A tyrosine sits among leucines and arginines on one helix of YpoP, a protein from Bacillaceae, offering a broad aromatic face where greasy surface meets positive charge. YpoP is our target, and we begin with a 75-residue minibinder of three helices.

Here is the target: MKQRQIAEVEKLLRTVYRKLRQEIHLIIGSEVSLNEFMVLKYLFLTGRAKASDLSKELKVSASHITSVTDSLVKKGLIMRQRSDQDRRIVEMVLTDSGRLLVQNLEEKKSAYFQSKFSHFSEQELSDFIRLFQKLNE

And here is the starting binder: QSLMERLGDAAALFFKIAALLELADDDDDDDEEEEEEEEEEEEAGDGTPEARRARRIAQAEFLGQEMKESLLKMQ

The two are predicted to dock like this:
Amino acid sequence: MKQRQIAEVEKLLRTVYRKLRQEIHLIIGSEVSLNEFMVLKYLFLTGRAKASDLSKELKVSASHITSVTDSLVKKGLIMRQRSDQDRRIVEMVLTDSGRLLVQNLEEKKSAYFQSKFSHFSEQELSDFIRLFQKLNE
Amino acid sequence: QSLMERLGDAAALFFKIAALLELADDDDDDDEEEEEEEEEEEEAGDGTPEARRARRIAQAEFLGQEMKESLLKMQ
């Protein structure tokens, strides 16, 4: 009985995560890939970044970052520029189009995630918090 | 810590745990999304199991923080 319920919980955690990930990809994916969105969000928050910064943030190779950022440059969402302080350093920044896209996707993302909890009662929210805190012990 | 911040932390924990559970199960059925990433990984040369695991955890942590950020705006 309890072991079957534990197996059900494990399956539901995976199923719900997969569904949320897929739905977020649908919201973002008409515009950019998840890796592209992670780059755009990082630049939105930091202002600028080198490829090495992005490689560390996304946990991908420098080659992979070159591919992702080349795609974003082709889409006109980022551009490359030399650092004013060290012209040997190439940095990436958002274009105006890239900044507007991040803002638009942030609004869609926020509406989506907020809708996931809009149907929960206060008791259900409290239970969710309590159960995950217990799991994190 | 506010109620929404505690909810956001719990939601972020959900993303991390669920991603770890998926990485432990090789019978993952969301192949379309993974197929696209696998092609990028093979082209870039970072398709080792350890690299893929780290990347998937980073993506899950990113999504968890995105959910937390969204919930903090819910007032």
């Amino acid at each position: 009985m309890k072991q079957r319920q534990i197996a059900e919980v494990e399956k539901l955690l995976r199923t719900v995560y997969r569904k949320l990930r897929q739905e977020i990809h649908l919201i973002i994916g008409s515009e950019v890939s998840l890796n592209e969105f992670m780059v755009l969000k990082y630049l939105f928050l930091t202002g600028r970044a080198k490829a090495s910064d992005l490689s560390k943030e996304l946990k991908v190779s420098a080659s992979h970052i070159t591919s992702v950022t080349d795609s974003l440059v082709k889409k006109g969402l980022i551009m490359r520029q030399r650092s004013d302080q060290d012209r040997r350093i190439v940095e990436m920044v958002l274009t105006d189009s890239g900044r507007l896209l991040v803002q638009n996707l942030e609004e869609k993302k926020s509406a989506y995630f907020q809708s996931k909890f809009s149907h929960f009662s206060e008791q259900e929210l409290s239970d969710f918090i309590r159960l995950f805190q217990k799991l994190n012990e | 810590q506010s109620l929404m911040e505690r909810l956001g932390d719990a939601a972020a924990l959900f993303f991390k745990i669920a991603a770890l559970l998926e990485l432990a199960d090789d019978d993952d059925d969301d192949d379309e999304e993974e197929e696209e990433e696998e092609e990028e990984e093979e082209e870039a040369g970072d398709g080792t199991p350890e690299a893929r695991r780290a990347r998937r955890i980073a993506q899950a942590e990113f999504l968890g923080q995105e959910m937390k950020e969204s919930l903090l705006k819910m007032q």

Every structure and binding effect we discuss comes from computation, and none has been measured in an experiment.

That tyrosine is the target's Y17. The binder's first helix lies against it, the acidic second helix passes target R21 and H64, and the third reaches target M38, K41 and F113. Edits are always to the binder, and each candidate is compared with the best design so far, which we call the reference.

We begin with A to L at position 10, A to D at 44, Q to R at 59 and K to L at 68. A10 rests on target F128 and F132, A44 on H64, and Q59 on L34 and N35, while K68 has no steady partner. Predicted affinity decreases sharply. L10 now meets target I129 and F132, D44 loses the histidine, and R59 keeps the same partners. The larger leucine may displace the first helix, but we cannot separate the four edits.

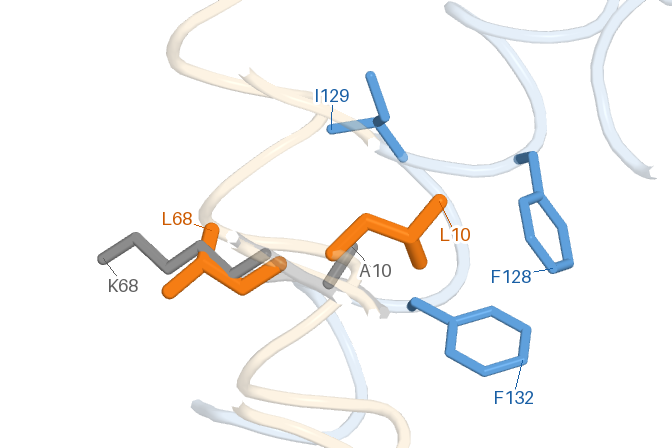
A to L at position 10 and K to L at 68, with target F128, I129 and F132; old side chains are gray, new ones orange and target residues blue. The close-ups each come from a single predicted structure, whose polar contacts are dashed; the text follows the consensus of the predictions, so the two can differ.

Now take F to M at position 62, where the third helix sets a ring against target L34, F37, M38 and K41. Predicted affinity is essentially unchanged, so the reference stays. Methionine keeps only M38, but binder L63 picks up target L34, which may compensate.

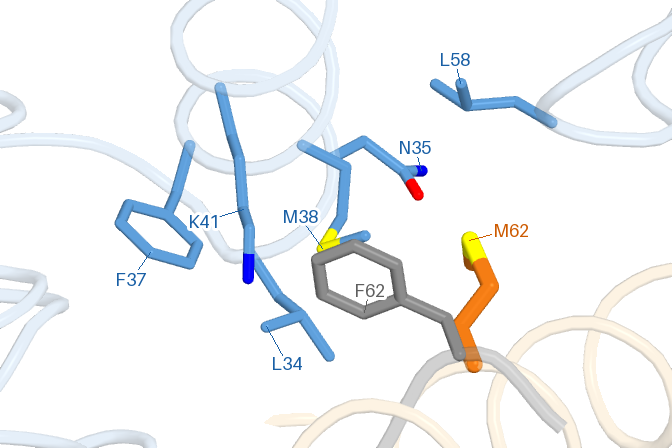
F to M at position 62, with target L34, F37, M38 and K41.

The next candidate combines L to P at position 13, E to D at 33, A to D at 44 and M to F at 67. On the target, L13 touches F132 and N136, E33 pairs with R21, A44 meets H64, and M67 lies against F113 and F117. The set is expected neither to help nor to hurt. The first three positions lose most of their contact, while F67 keeps both aromatic partners. New contacts along the first helix may offset the losses.

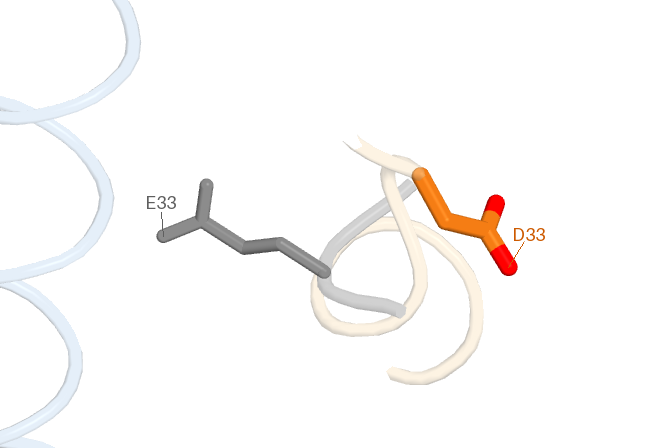
E to D at position 33, with the old binder laid onto the new pose and no target residue near enough to draw.

Consider R to F at position 6, A to W at 60 and E to Q at 66. R6 leans on target I129, A60 faces Y17, and E66 forms salt bridges with K41 and K109. This is expected to hurt badly, and the binder can no longer be placed reliably. Crowding by tryptophan and the lost charge are plausible causes, but we have no contacts to check.

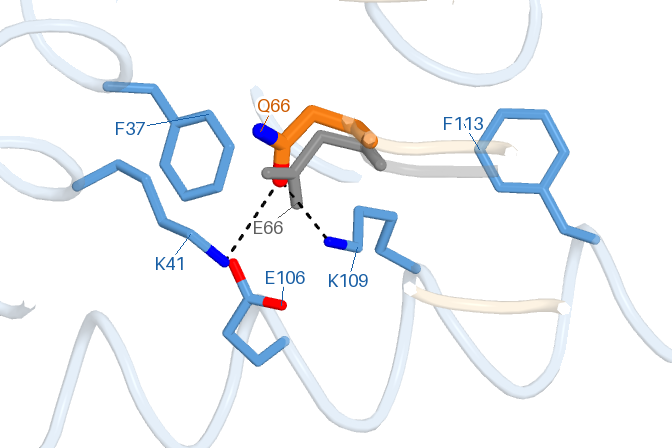
E to Q at position 66, with target K41, E106 and K109.

What about A to L at position 18, where a methyl group nestles against target L13 and Y17? Predicted affinity decreases. Leucine reaches the same pair, but binder F14 loses target Y17, and binder L21 loses target E10 and L13. The extra bulk probably props the helix away from the surface.

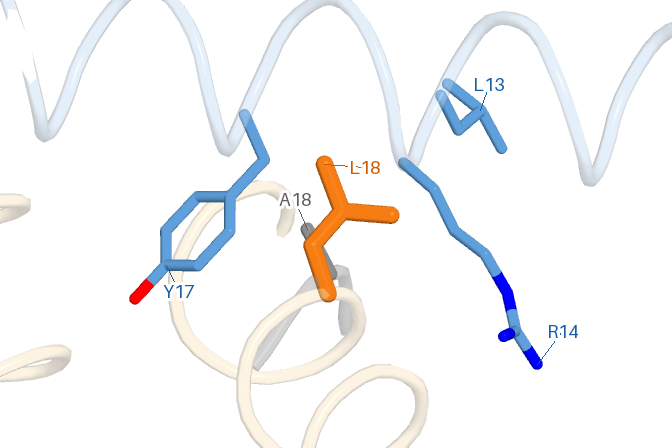
A to L at position 18, with target L13, R14 and Y17.

Farther along that helix, we try D to A at position 25, replacing an acid that forms a salt bridge with target R14. Predicted affinity increases, and this becomes the reference. Alanine now lies against the same arginine. An exposed salt bridge often gains little over contact with water, and alanine favors a helix far more than aspartate does, which may explain the trade.

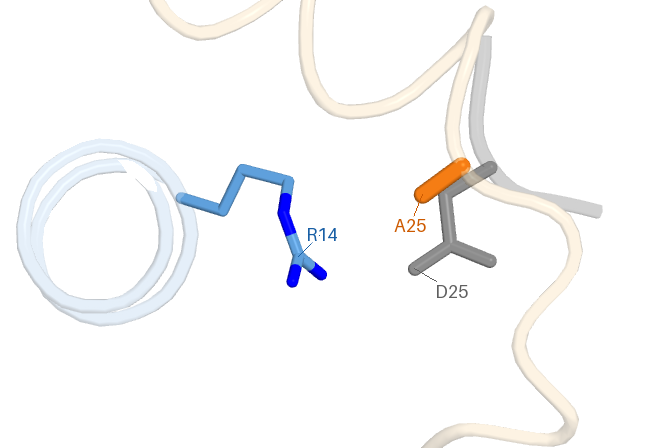
D to A at position 25, beside target R14.

With A25 carried forward, we make E to G at position 69. This glutamate pairs with target K41 and K109 but also sits near the acidic E106. Predicted affinity holds level, and the edit is left behind. Glycine has no steady contact, so perhaps attraction and repulsion roughly cancel for the glutamate.

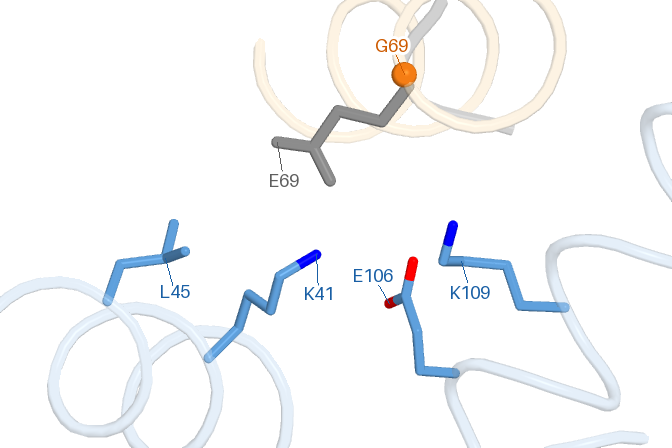
E to G at position 69, with target K41, E106 and K109.

Next come A to V at position 11, E to F at 69 and S to Y at 70. A11 grazes target F128, E69 pairs with the two lysines, and S70 touches F113 while hydrogen bonding to S110 and, through backbone, Q114. We see a large decrease in predicted affinity. V11 reaches target F117 and F128, F69 only brushes E106, and Y70 exchanges the serine's hydrogen bonds for one to E106. Two adjacent rings may be too bulky here.

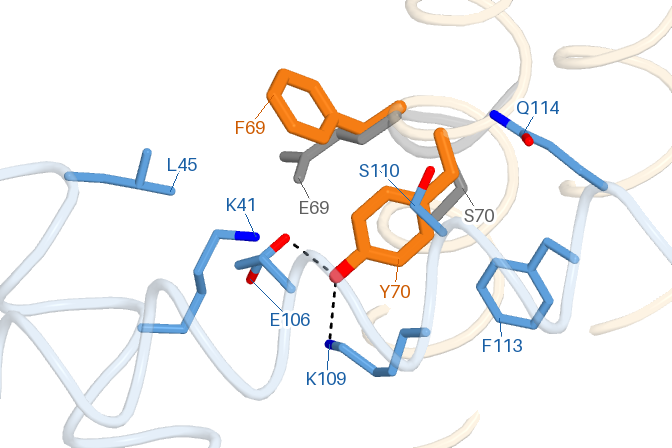
S to Y at position 70 and E to F at 69, with target E106, K109, S110 and F113.

In the second helix, E to S at position 37 replaces a salt-bridge partner of target R21. There is no appreciable predicted change, and we keep the glutamate. Serine makes no lasting contact, suggesting that this bridge is dispensable with other binder acids nearby.

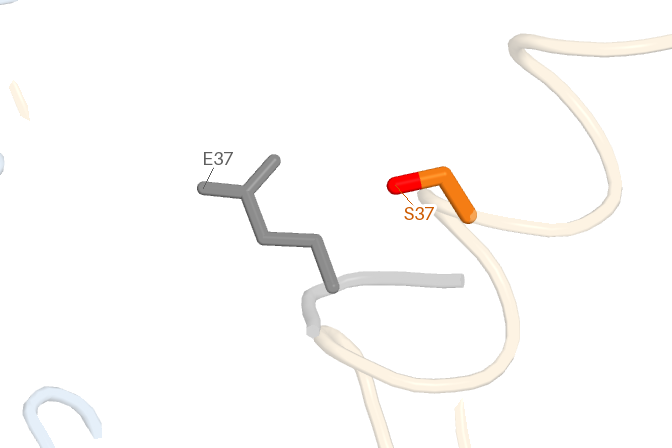
E to S at position 37, with the old binder overlaid on the new pose and no target residue within drawing range.

Another candidate joins A to N at position 44, F to M at 62 and E to D at 69. The old residues touch, respectively, the target's H64, the patch around M38, and K41 with K109. Predicted affinity stays about the same, as does our choice of reference. N44 adds backbone hydrogen bonds with target S61 and S63, M62 retains only M38, and D69 loses both bridges. Gains and losses may balance.

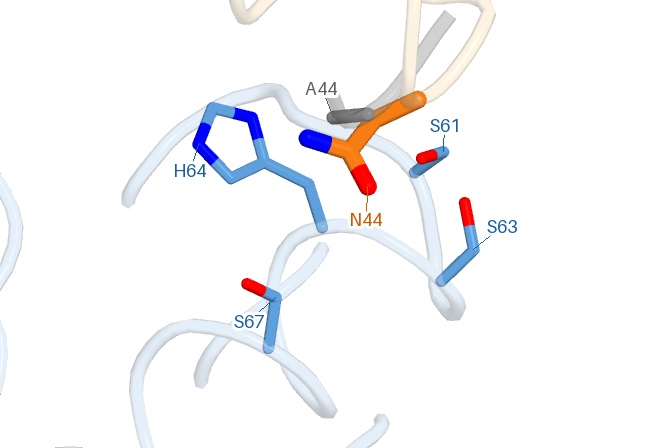
A to N at position 44, with target S61, S63 and H64.

Now we make E to D at position 22, E to F at 33 and R to K at 56. E22 touches target R14 and pairs with R18, E33 pairs with R21, and R56 puts a positive charge near that same R21. Together they are expected to help, and all three enter the reference. D22 keeps its bridge and adds target Y17, F33 settles on H25 and L26, and K56 remains near R21, which binder E34 now engages. Gaining nonpolar contact while a neighbor takes over the bridge is a plausible explanation, though no edit is tested alone.

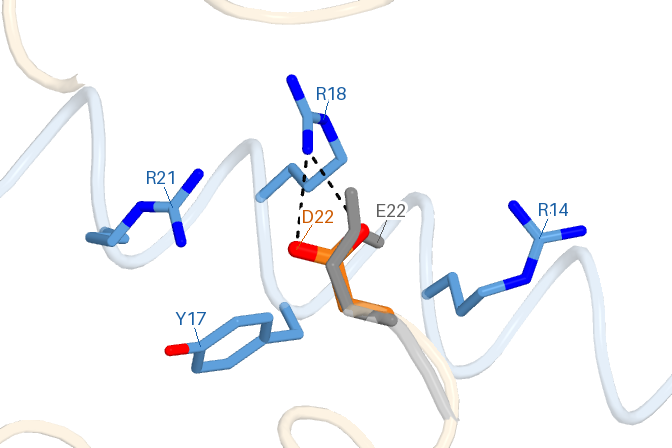
E to D at position 22, with target R14, Y17, R18 and R21.

We return to A to V at position 11, by itself, where alanine just skims target F128. The predicted effect is neutral, so alanine stays. Valine engages target F117 and F128, while binder F15 loses target F113. There seems to be room here, but little reward for filling it.

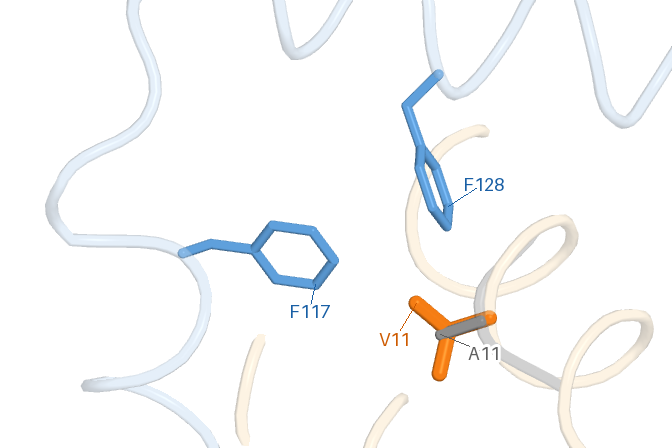
A to V at position 11, with target F117 and F128.

Take D to H at position 46, S to Q at 70 and K to H at 73. The loop residue D46 hydrogen bonds to target S61 and H64, S70 to S110 and Q114, and K73 to S110. Predicted affinity decreases steeply. H46 retains a bond to target S61 but loses its backbone and H64, Q70 loses Q114, and H73 has no steady partner. Thinning two polar networks at once probably contributes.

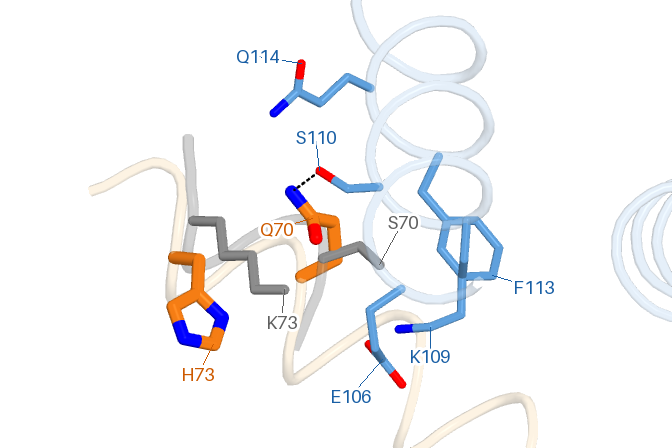
S to Q at position 70 and K to H at 73, with target S110, F113 and Q114.

Then we have A to V at position 11, A to S at 54, A to D at 58 and E to D at 66. A11 lightly touches target F128, A54 brushes K59, A58 rests on it, and E66 bridges K41 and K109. The combination is expected to hurt. V11 meets target F117, S54 loses contact, D58 touches K59 without a salt bridge, and D66 keeps both bridges. Replacing two alanines may weaken the third helix, though the contacts single out no cause.

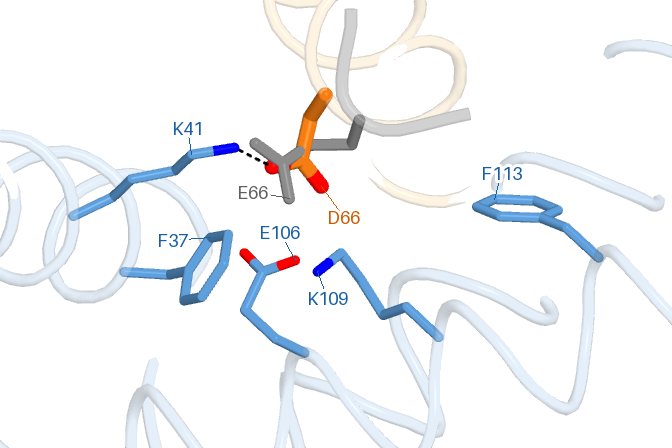
E to D at position 66, with target K41, E106 and K109.

Suppose we combine A to L at position 18, F to K at 62 and S to P at 70. A18 faces target L13 and Y17, F62 covers the M38 patch, and S70 bonds with S110 and Q114. The decrease in predicted affinity is large, and no dependable binding arrangement emerges. The leucine is already unfavorable alone, and a charge on a greasy patch and a proline in a helix probably add to the cost.

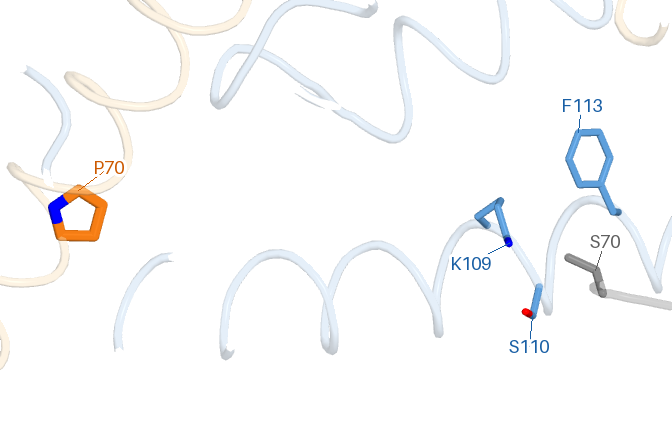
S to P at position 70, with the candidate laid onto the earlier design's pose beside target K109, S110 and F113.

Now consider A to V at position 12, D to E at 29, E to A at 41 and E to D at 66. A12 has no steady partner, D29 makes a backbone hydrogen bond with target R18, E41 grazes H64, and E66 bridges the two lysines. Predicted affinity increases, giving us a new reference. V12 still has no partner, E29 and A41 make only glancing contact, and D66 keeps its bridges and adds target F113. Binder E37 and E40 gain hydrogen bonds to target H25 and N35, so the second helix may sit better. Since D66 also appears in a losing candidate, we cannot simply credit it.

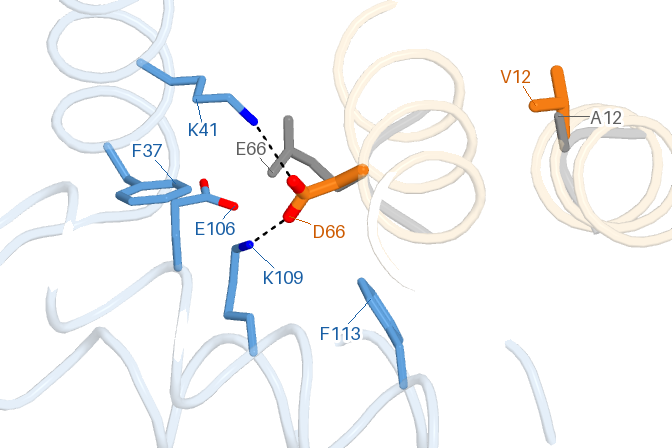
E to D at position 66 and A to V at 12, with target K41, K109 and F113.

This is the best design overall, with predicted affinity far above the start. It carries the new residues V12, D22, A25, E29, F33, A41, K56 and D66.

Its sequence is: QSLMERLGDAAVLFFKIAALLDLAADDDEDDEFEEEEEEEAEEAGDGTPEARRARKIAQAEFLGQDMKESLLKMQ

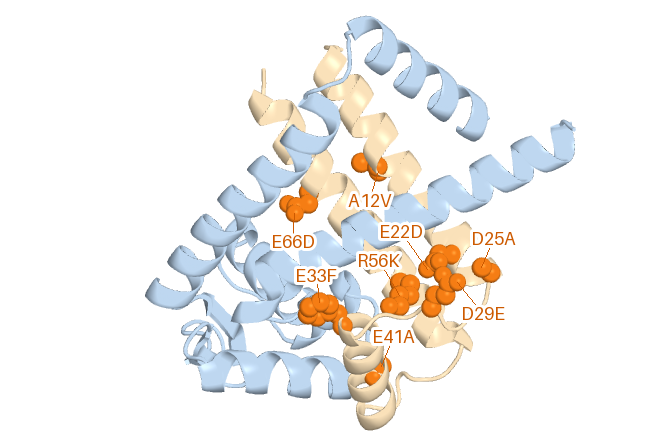
The final complex, with the target pale blue, the binder pale orange and side chains that differ from the start as orange spheres.

So what does YpoP want? The predictions favor a hydrophobic face on the binder's first helix: L7 against target F117 and F128, F14 and F15 around target Y17 and L20, and L21 against target L13. These positions are never edited, so their importance is inferred from contacts. Alanine is preferred to leucine at binder position 18, and to aspartate at 25.

On the third helix, the favored design has nonpolar side chains at 62 and 67, an acid at 66 between target K41 and K109, and a small hydrogen-bonding serine at 70. Elsewhere, it sets F33 on target H25 and L26, and D46 beside target S61 and H64. Most of those preferences rest on grouped edits, whereas single edits show that methionine can serve at 62 and that the salt bridge from either 37 or 69 can be spared.

The predictions argue against added bulk facing target Y17 and, more tentatively, against a charge at binder position 62, a large residue or proline at 70, and loss of the acid at 46 or 66. They favor a close fit, with small side chains wherever the helices come tightly together.